Minibinder edits against a Gaiavirus helix-turn-helix DNA binding domain protein

A surface that mixes nonpolar side chains with lysines and arginines poses a double problem for a binder, which must cover the greasy parts while leaving nearby charges with water or a suitable partner. This site on a Gaiavirus helix-turn-helix DNA binding domain protein presented such a surface to a 67-residue helical minibinder. All structures and effects described here came from computation, and none was measured experimentally.

Target sequence: MVEFRCRSGPRCVAKTTDGAALVSRDTLCHQCCSYIQSMLDELPKILHVLPAWKGGIGGESGEAKVSSSKNAPPCPLRVEIVDLECEIRAALRHIKKTRIVDLVNMQDGFYWAFVVRKLYEKADKAIGLTRHWSPRLAPCPGCEQRTLGNWAGNDIINCQSCGTVLPRDEYIKHTLQIVASQKGKPRK

Starting binder sequence: MSEPAREFRKLMRELEEADISDEERMKLQAMAFEVAVEENPELIEELPDELERLEPYFYFIQILNNQ

Folding the sequences together gives this model.
Amino acid sequence: MVEFRCRSGPRCVAKTTDGAALVSRDTLCHQCCSYIQSMLDELPKILHVLPAWKGGIGGESGEAKVSSSKNAPPCPLRVEIVDLECEIRAALRHIKKTRIVDLVNMQDGFYWAFVVRKLYEKADKAIGLTRHWSPRLAPCPGCEQRTLGNWAGNDIINCQSCGTVLPRDEYIKHTLQIVASQKGKPRK
Amino acid sequence: MSEPAREFRKLMRELEEADISDEERMKLQAMAFEVAVEENPELIEELPDELERLEPYFYFIQILNNQ
Repeated sequence: MVEFRCRSGPRCVAKTTDGAALVSRDTLCHQCCSYIQSMLDELPKILHVLPAWKGGIGGESGEAKVSSSKNAPPCPLRVEIVDLECEIRAALRHIKKTRIVDLVNMQDGFYWAFVVRKLYEKADKAIGLTRHWSPRLAPCPGCEQRTLGNWAGNDIINCQSCGTVLPRDEYIKHTLQIVASQKGKPRK
Repeated sequence: MSEPAREFRKLMRELEEADISDEERMKLQAMAFEVAVEENPELIEELPDELERLEPYFYFIQILNNQ
């Protein structure tokens, strides 16, 4: 009765209410490998566009470059973009052409697979690569399904099953009310 | 320690004493931590043991804060 669960844990894309997907050995499930592979395939494209995001996007001239300014430039570099660019280059150099399904069988393979996922998510936050659905943990107050979430950049939480709409502060209140209703007797 | 941290620890203690399954307790604790951090992001630094225990549900939030 040795049971293995996908090493993505709660972030497993094939998870159920019973947890991460069952696997035949200590590894990532096929769905997580495919998911991370799609992120890896996008990293070179991301690396190509990242330089445009280092400074003031929208056409401010590099006045400090043109003139000898005694003060700091008016539009400082976004250090997080520079660091992200370096991290992506390092990951791509290490992984080269290895597929995620093969990578997880190599020394430090899980570390690098999770680095790919992390770097993709950091890029998405920094430059808005795609519109992402961010799931919320509480069940919907209207239908009790666990389908609440919000689109990136939107503070409004909505249910994809019944269409209930919650402002952020109402979601917080709703969540805490559920937790309060389930707590047990005080210690005495 | 901050007031939000004290309030959160009190809630966790009450959930530990609740007559609920271990699975349901973990879900409720993760739900509570999600919203507590939403309101008070500094809790990540004040409650490192709770973060580690509940990390599977907060992985997305943590990536953004540790850069």

At the start, binder Leu11 and Leu15 in helix 1 and Leu28, Met31 and Val35 in helix 2 lay along a target helix spanning Tyr171 to Lys183. Binder Glu14 paired with target Lys183, and binder Glu38 with target Arg136 and Arg168. Each candidate was made from and compared with the best design so far, called the template. Edits always refer to binder residues.

The first candidate carried R53Y, which was predicted to improve binding. Neither the arginine nor the tyrosine at this helix 4 position kept a steady hold on the target, although the binder settled into a different pose. Removing a positive charge may have suited this basic site, but the contacts did not explain the gain. This design became the template.

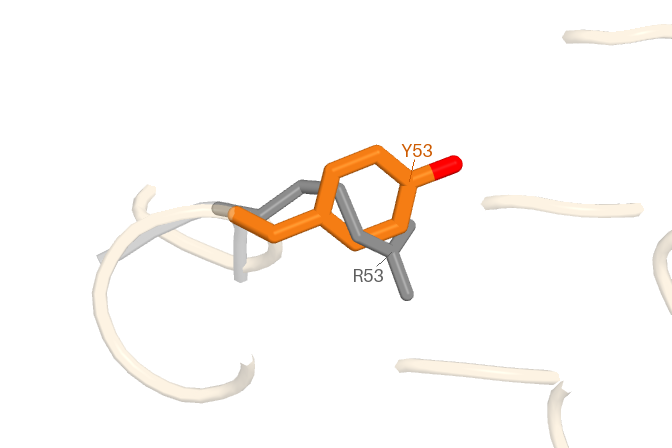
R53Y is shown with the old binder laid onto the new pose and no target residue near enough to draw; close-ups color the old side chain gray, the new one orange and target residues blue. Dashes in these pictures mark polar contacts in a single prediction; the text follows the consensus of the predictions, so the two can differ.

With L11F and F60G together, predicted binding was greatly reduced, and no reliable pose was found. Binder Leu11 had rested on target Val179 and Lys183, while binder Phe60 in helix 4 had only grazed target Pro135. The new ring may have crowded helix 1, or the flexible glycine may have loosened helix 4, but the two effects could not be separated. Neither edit was kept.

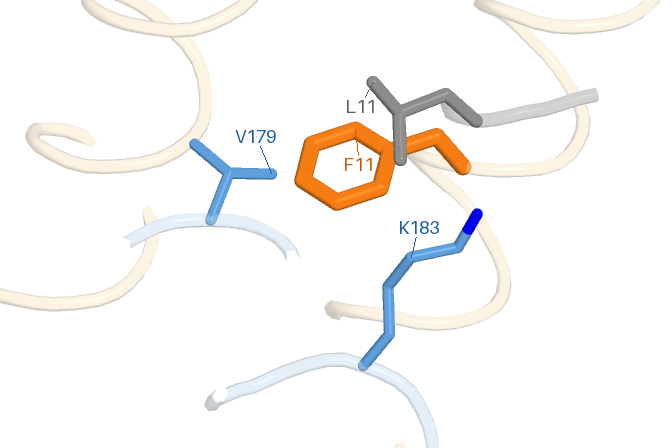
L11F is shown with target Val179 and Lys183.

N65Q left predicted binding essentially unchanged. Binder Asn65, near the end of helix 4, had no lasting contact. In a shifted pose, the longer glutamine reached target Pro135 and Arg146 and hydrogen-bonded to the backbone of Arg136, Arg146 and Leu148. Such bonds replace ones to water, which may be why they brought no net benefit. The template retained asparagine.

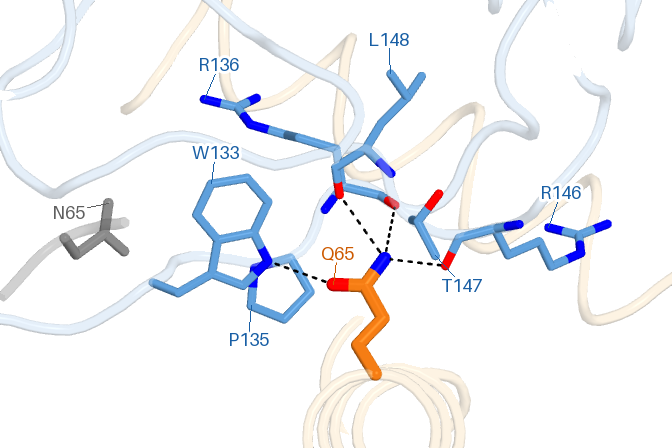
N65Q is overlaid on the new pose near target Pro135, Arg136, Arg146 and Leu148.

The pair I20V and E34R was predicted to impair binding severely, and the binder could not be placed with confidence. Binder Ile20, in a loop, had merely brushed target Gln182. Binder Glu34 in helix 2 had formed a salt bridge with target Arg136, lain against Leu137 and hydrogen-bonded to Tyr171. Putting an arginine beside Arg136 was the likelier cause, though it was not tested alone. Both edits were discarded.

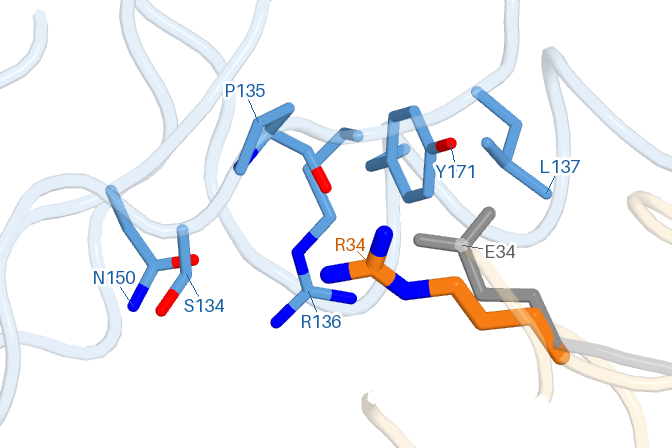
E34R is laid onto the earlier pose beside target Arg136, Leu137 and Tyr171.

Next came K27M, and predicted binding was improved. Binder Lys27 in helix 2 had made only glancing contact with target Arg146, whereas methionine settled against it. The pose moved, and binder Glu34 gained packing with target Arg136. A flexible, uncharged chain can lie along an arginine without the repulsion a lysine would meet, which plausibly accounted for the gain. Met27 joined Tyr53 in the template.

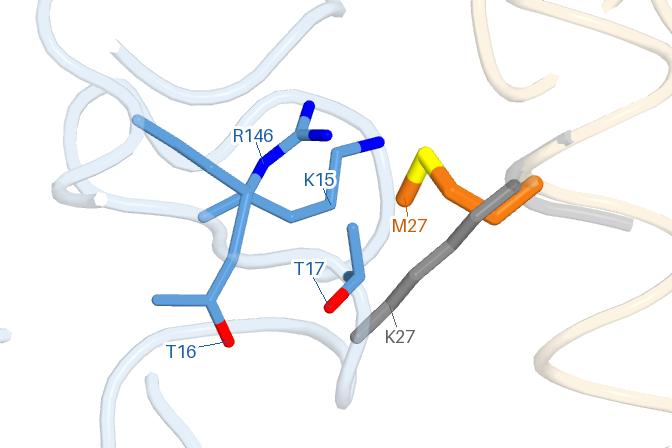
K27M is overlaid on the new pose with target Lys15, Thr16, Thr17 and Arg146.

For R9E with E24T, predicted binding was greatly improved. Neither position, in helices 1 and 2 respectively, touched the target steadily before or after. The binder nevertheless repositioned, bringing its Ile44, Leu51 and Leu54 onto target His48, while binder Leu11 left target Lys183 and binder Phe58 left target Leu137. The new packing around His48 may have supplied the benefit, but how the edits produced it, and which mattered more, remained unclear. Both were carried forward.

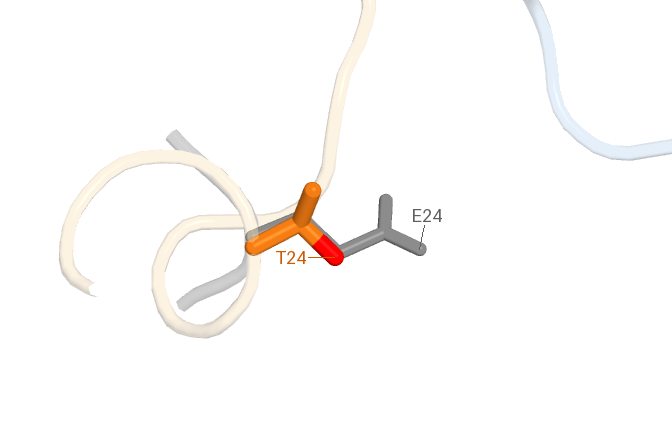
E24T is overlaid on the new pose, with no target residue close enough to draw.

Combining E38K with I44R sharply reduced predicted binding and yielded no trustworthy pose. Binder Glu38 in helix 2 had bridged target Arg136 and Arg168, and binder Ile44 in helix 3 had leaned on target Lys45 and His48. Each edit brought a positive charge toward basic target residues, so either could have been responsible. The template stayed as it was.

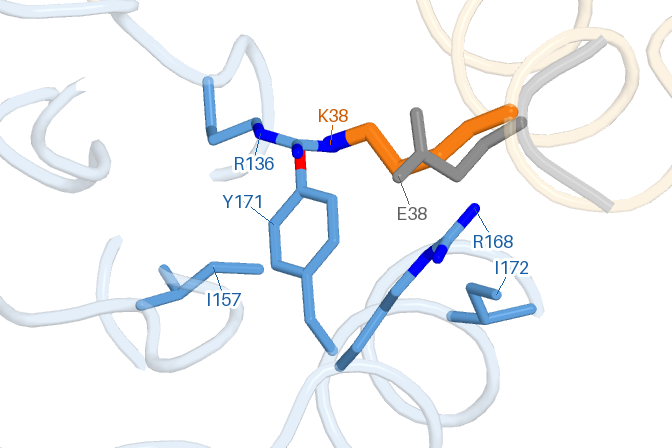
E38K is laid onto the earlier pose near target Arg136, Arg168, Tyr171 and Ile172.

I44A on its own was predicted to impair binding strongly. Alanine no longer reached target Lys45 or His48. As the pose changed, binder Leu51 and Leu54 also came off His48, and binder Tyr57 left target Leu137. New contacts from binder Phe58 to target Leu137 and binder Asn65 to target Arg146 did not compensate. The isoleucine's nonpolar bulk appeared to support the whole patch, and it was retained.

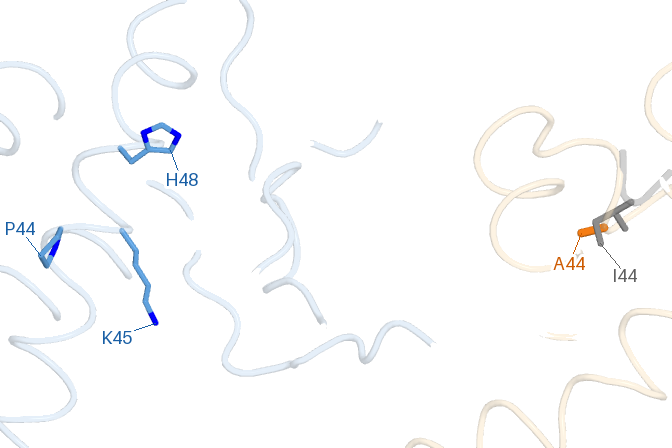
I44A is shown with target Pro44, Lys45 and His48.

When L11M was combined with E50D, predicted binding was much reduced. Methionine only skimmed target Val179, where leucine had sat firmly. In helix 4, the shorter aspartate lost the contact that binder Glu50 had made with target His48, and neighboring Leu51 lost it too. These chemically mild edits thus thinned two separate parts of the interface, in unknown shares of the overall loss. Neither was adopted.

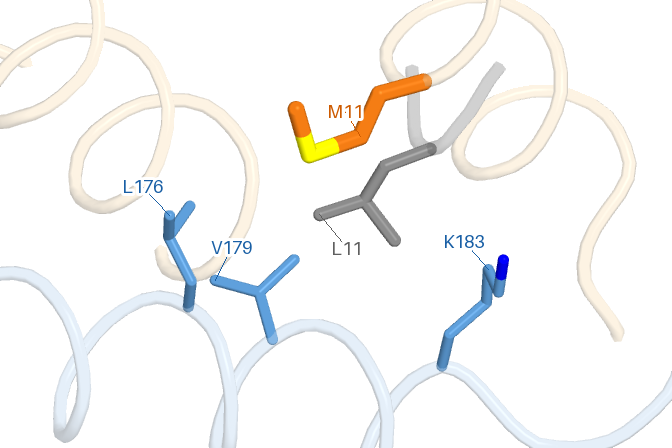
L11M is shown with target Leu176, Val179 and Lys183.

A candidate bearing E42W and L64D was predicted to impair binding heavily. Binder Glu42 in helix 3 had formed a salt bridge with target Lys97, and binder Leu64 in helix 4 had covered target Pro135 and Leu137. Neither replacement held a contact. The binder shifted, gaining a backbone hydrogen bond from its Ile20 to target Arg187 but withdrawing Ile44, Leu51 and Leu54 from target His48. Losing the charge pair, the nonpolar cover or both could have explained the result, and the candidate was dropped.

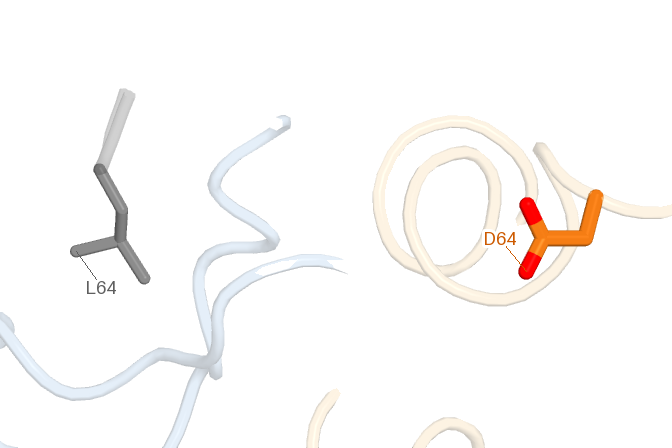
L64D is overlaid on the new pose, with no target residue within drawing distance.

Predicted binding was reduced by V37Q. Binder Val37 in helix 2 had nestled against target Lys45, and glutamine did not maintain that contact. Binder Val35 also lost target Tyr171, and binder Ile44 and Leu51 lost target His48. A compact nonpolar group probably suited the lysine's hydrocarbon stem better than a mobile amide did. Valine stayed.

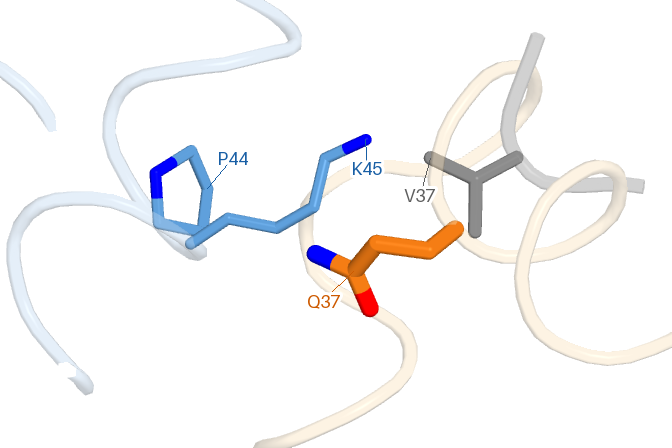
V37Q is shown with target Pro44 and Lys45.

L28R and F58Q were introduced together and were predicted to impair binding. In helix 2, arginine kept the leucine's contact with target Val179, exchanged Gln182 for Ser181 and hydrogen-bonded to the backbone of Ser181 and Lys183. In helix 4, glutamine gave up the phenylalanine's contacts with target Lys45, Val49 and Leu129. The altered pose brought binder Ala32 onto Val179 but separated binder Glu14, Leu15 and Ala18 from Lys183. The gains apparently failed to offset these losses, and both edits were set aside.

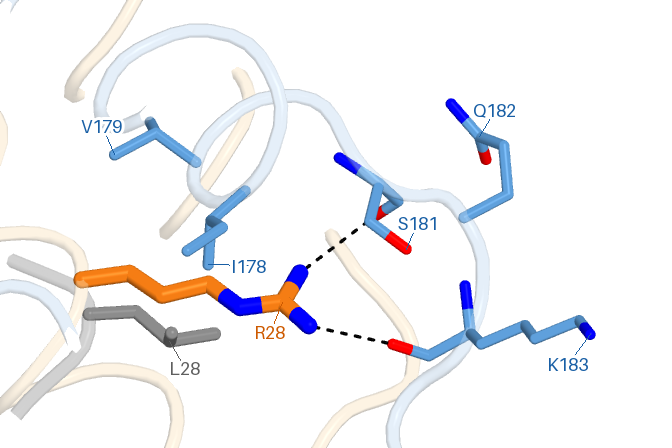
L28R is shown with target Ile178, Val179, Ser181, Gln182 and Lys183.

With the helix 4 edits E55R and F60L, predicted binding was far weaker. Binder Glu55 had been free of steady contacts, and Phe60 had lightly touched target Leu137. In the new pose, Arg55 met target His48 and Leu60 met target Val49. Other contacts appeared, including a hydrogen bond from binder Tyr57 to the target Pro135 backbone, but binder Ile44 and Leu51 left His48 and binder Glu38 lost its packing with target Arg168. The rearranged interface seemed a poorer fit, and the template was kept.

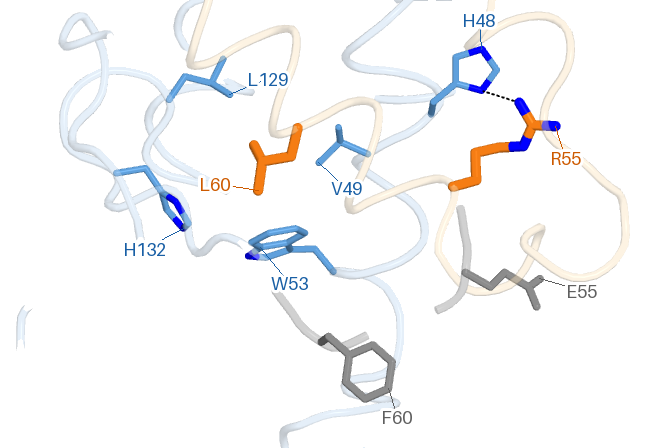
F60L and E55R are overlaid on the new pose with target His48, Val49, Trp53 and Leu129.

L51Y brought a large reduction in predicted binding. Binder Leu51 in helix 4 had pressed against target His48, whereas tyrosine found no steady partner. The binder moved, taking its Ile44 and Leu54 off His48 and its Tyr57 off target Leu137. The rigid ring may not have fitted the space that leucine filled. The edit was not taken up.

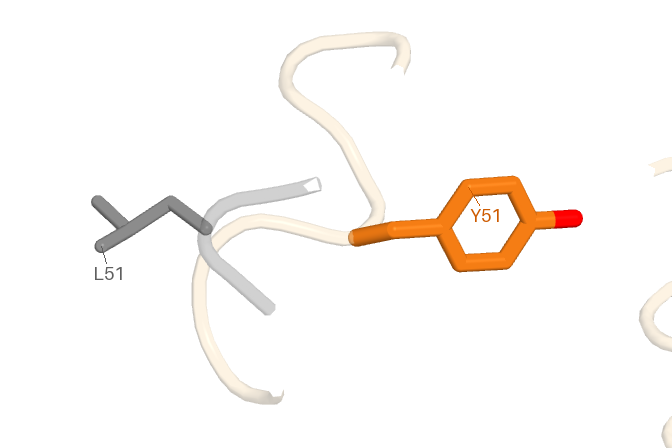
L51Y is overlaid on the new pose, with no target residue near enough to show.

After E50S and N65W, predicted binding was about the same. Serine lost the contact of binder Glu50 with target His48. Tryptophan kept the contact that binder Asn65 by then made with target Pro135 and extended to Gly128 and Arg131. A loss and a gain may have cancelled, or both positions may have been tolerant, as N65Q had suggested for position 65. The template was not replaced.

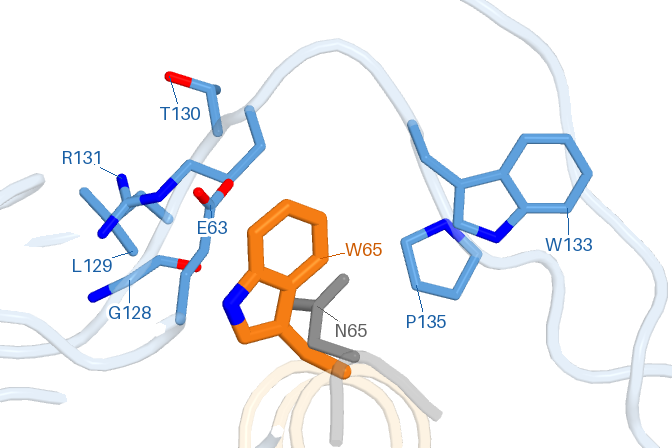
N65W is shown with target Gly128, Arg131, Trp133 and Pro135.

M27W was predicted to impair binding markedly. Tryptophan retained the methionine's contact with target Arg146 and added Leu137. However, the pose shifted, binder Arg25 approached the like charge of target Arg187, and binder Ile44, Leu51 and Leu54 departed from target His48. The bulky ring seemed to gain local contact at the expense of the wider fit, so methionine remained.

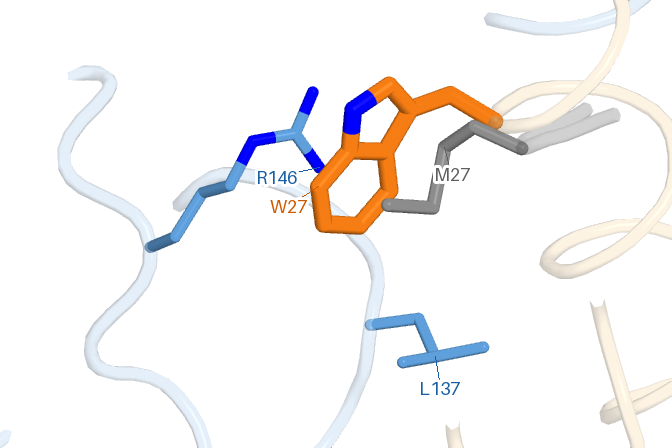
M27W is overlaid on the new pose with target Leu137 and Arg146.

With L11D, predicted binding was greatly reduced. Aspartate formed a salt bridge with target Lys183 but abandoned the leucine's packing on Val179. In the shifted pose, binder Ala32 reached Val179, while binder Val35 lost target Tyr171 and binder Ile44 and Leu51 lost target His48. A charge pair appeared a poor substitute for nonpolar contact here, and leucine was kept.

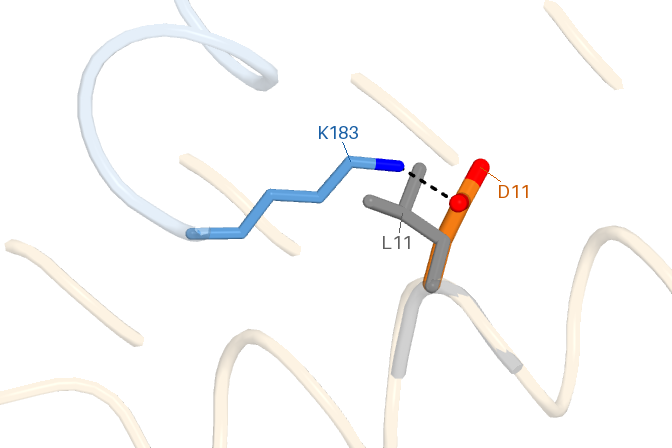
L11D is overlaid on the new pose with target Lys183.

The best design overall carried R9E, E24T, K27M and R53Y. Its predicted binding was greatly improved over the start, and its interface was modelled with confidence.

Final binder sequence: MSEPAREFEKLMRELEEADISDETRMMLQAMAFEVAVEENPELIEELPDELEYLEPYFYFIQILNNQ

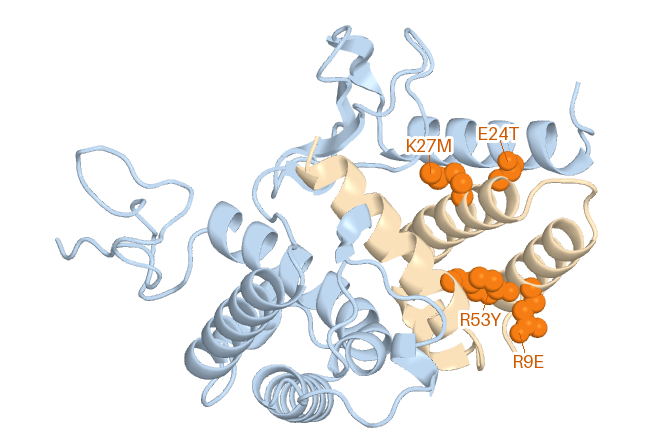
The whole final complex is shown with the target pale blue, the binder pale orange and side chains that differ from the start as orange spheres.

The predictions favored a binder that covered both the target's Tyr171 to Lys183 helix and its patch around Lys45 and His48 with well-fitted nonpolar side chains. Single edits supported leucine at binder positions 11 and 51, valine at 37, isoleucine at 44 and a slim, uncharged methionine at 27, beside target Arg146. Binder Leu15, Met31, Val35 and Leu54 contributed packing but were never varied, and Leu28, Phe58 and Leu64 were changed only in pairs.

The predictions also favored keeping acids opposite the target's basic residues, with binder Glu34 facing Arg136, Glu38 facing Arg136 and Arg168, and Glu42 facing Lys97, although that evidence came from paired edits. Away from the contacts, they favored Tyr53 and the combination of Glu9 with Thr24, while position 65 appeared permissive. They argued against positive charge beside the target's arginines, large rings at binder positions 27 and 51, and small or polar replacements for the nonpolar contacts, even where a new salt bridge or hydrogen bond came in exchange.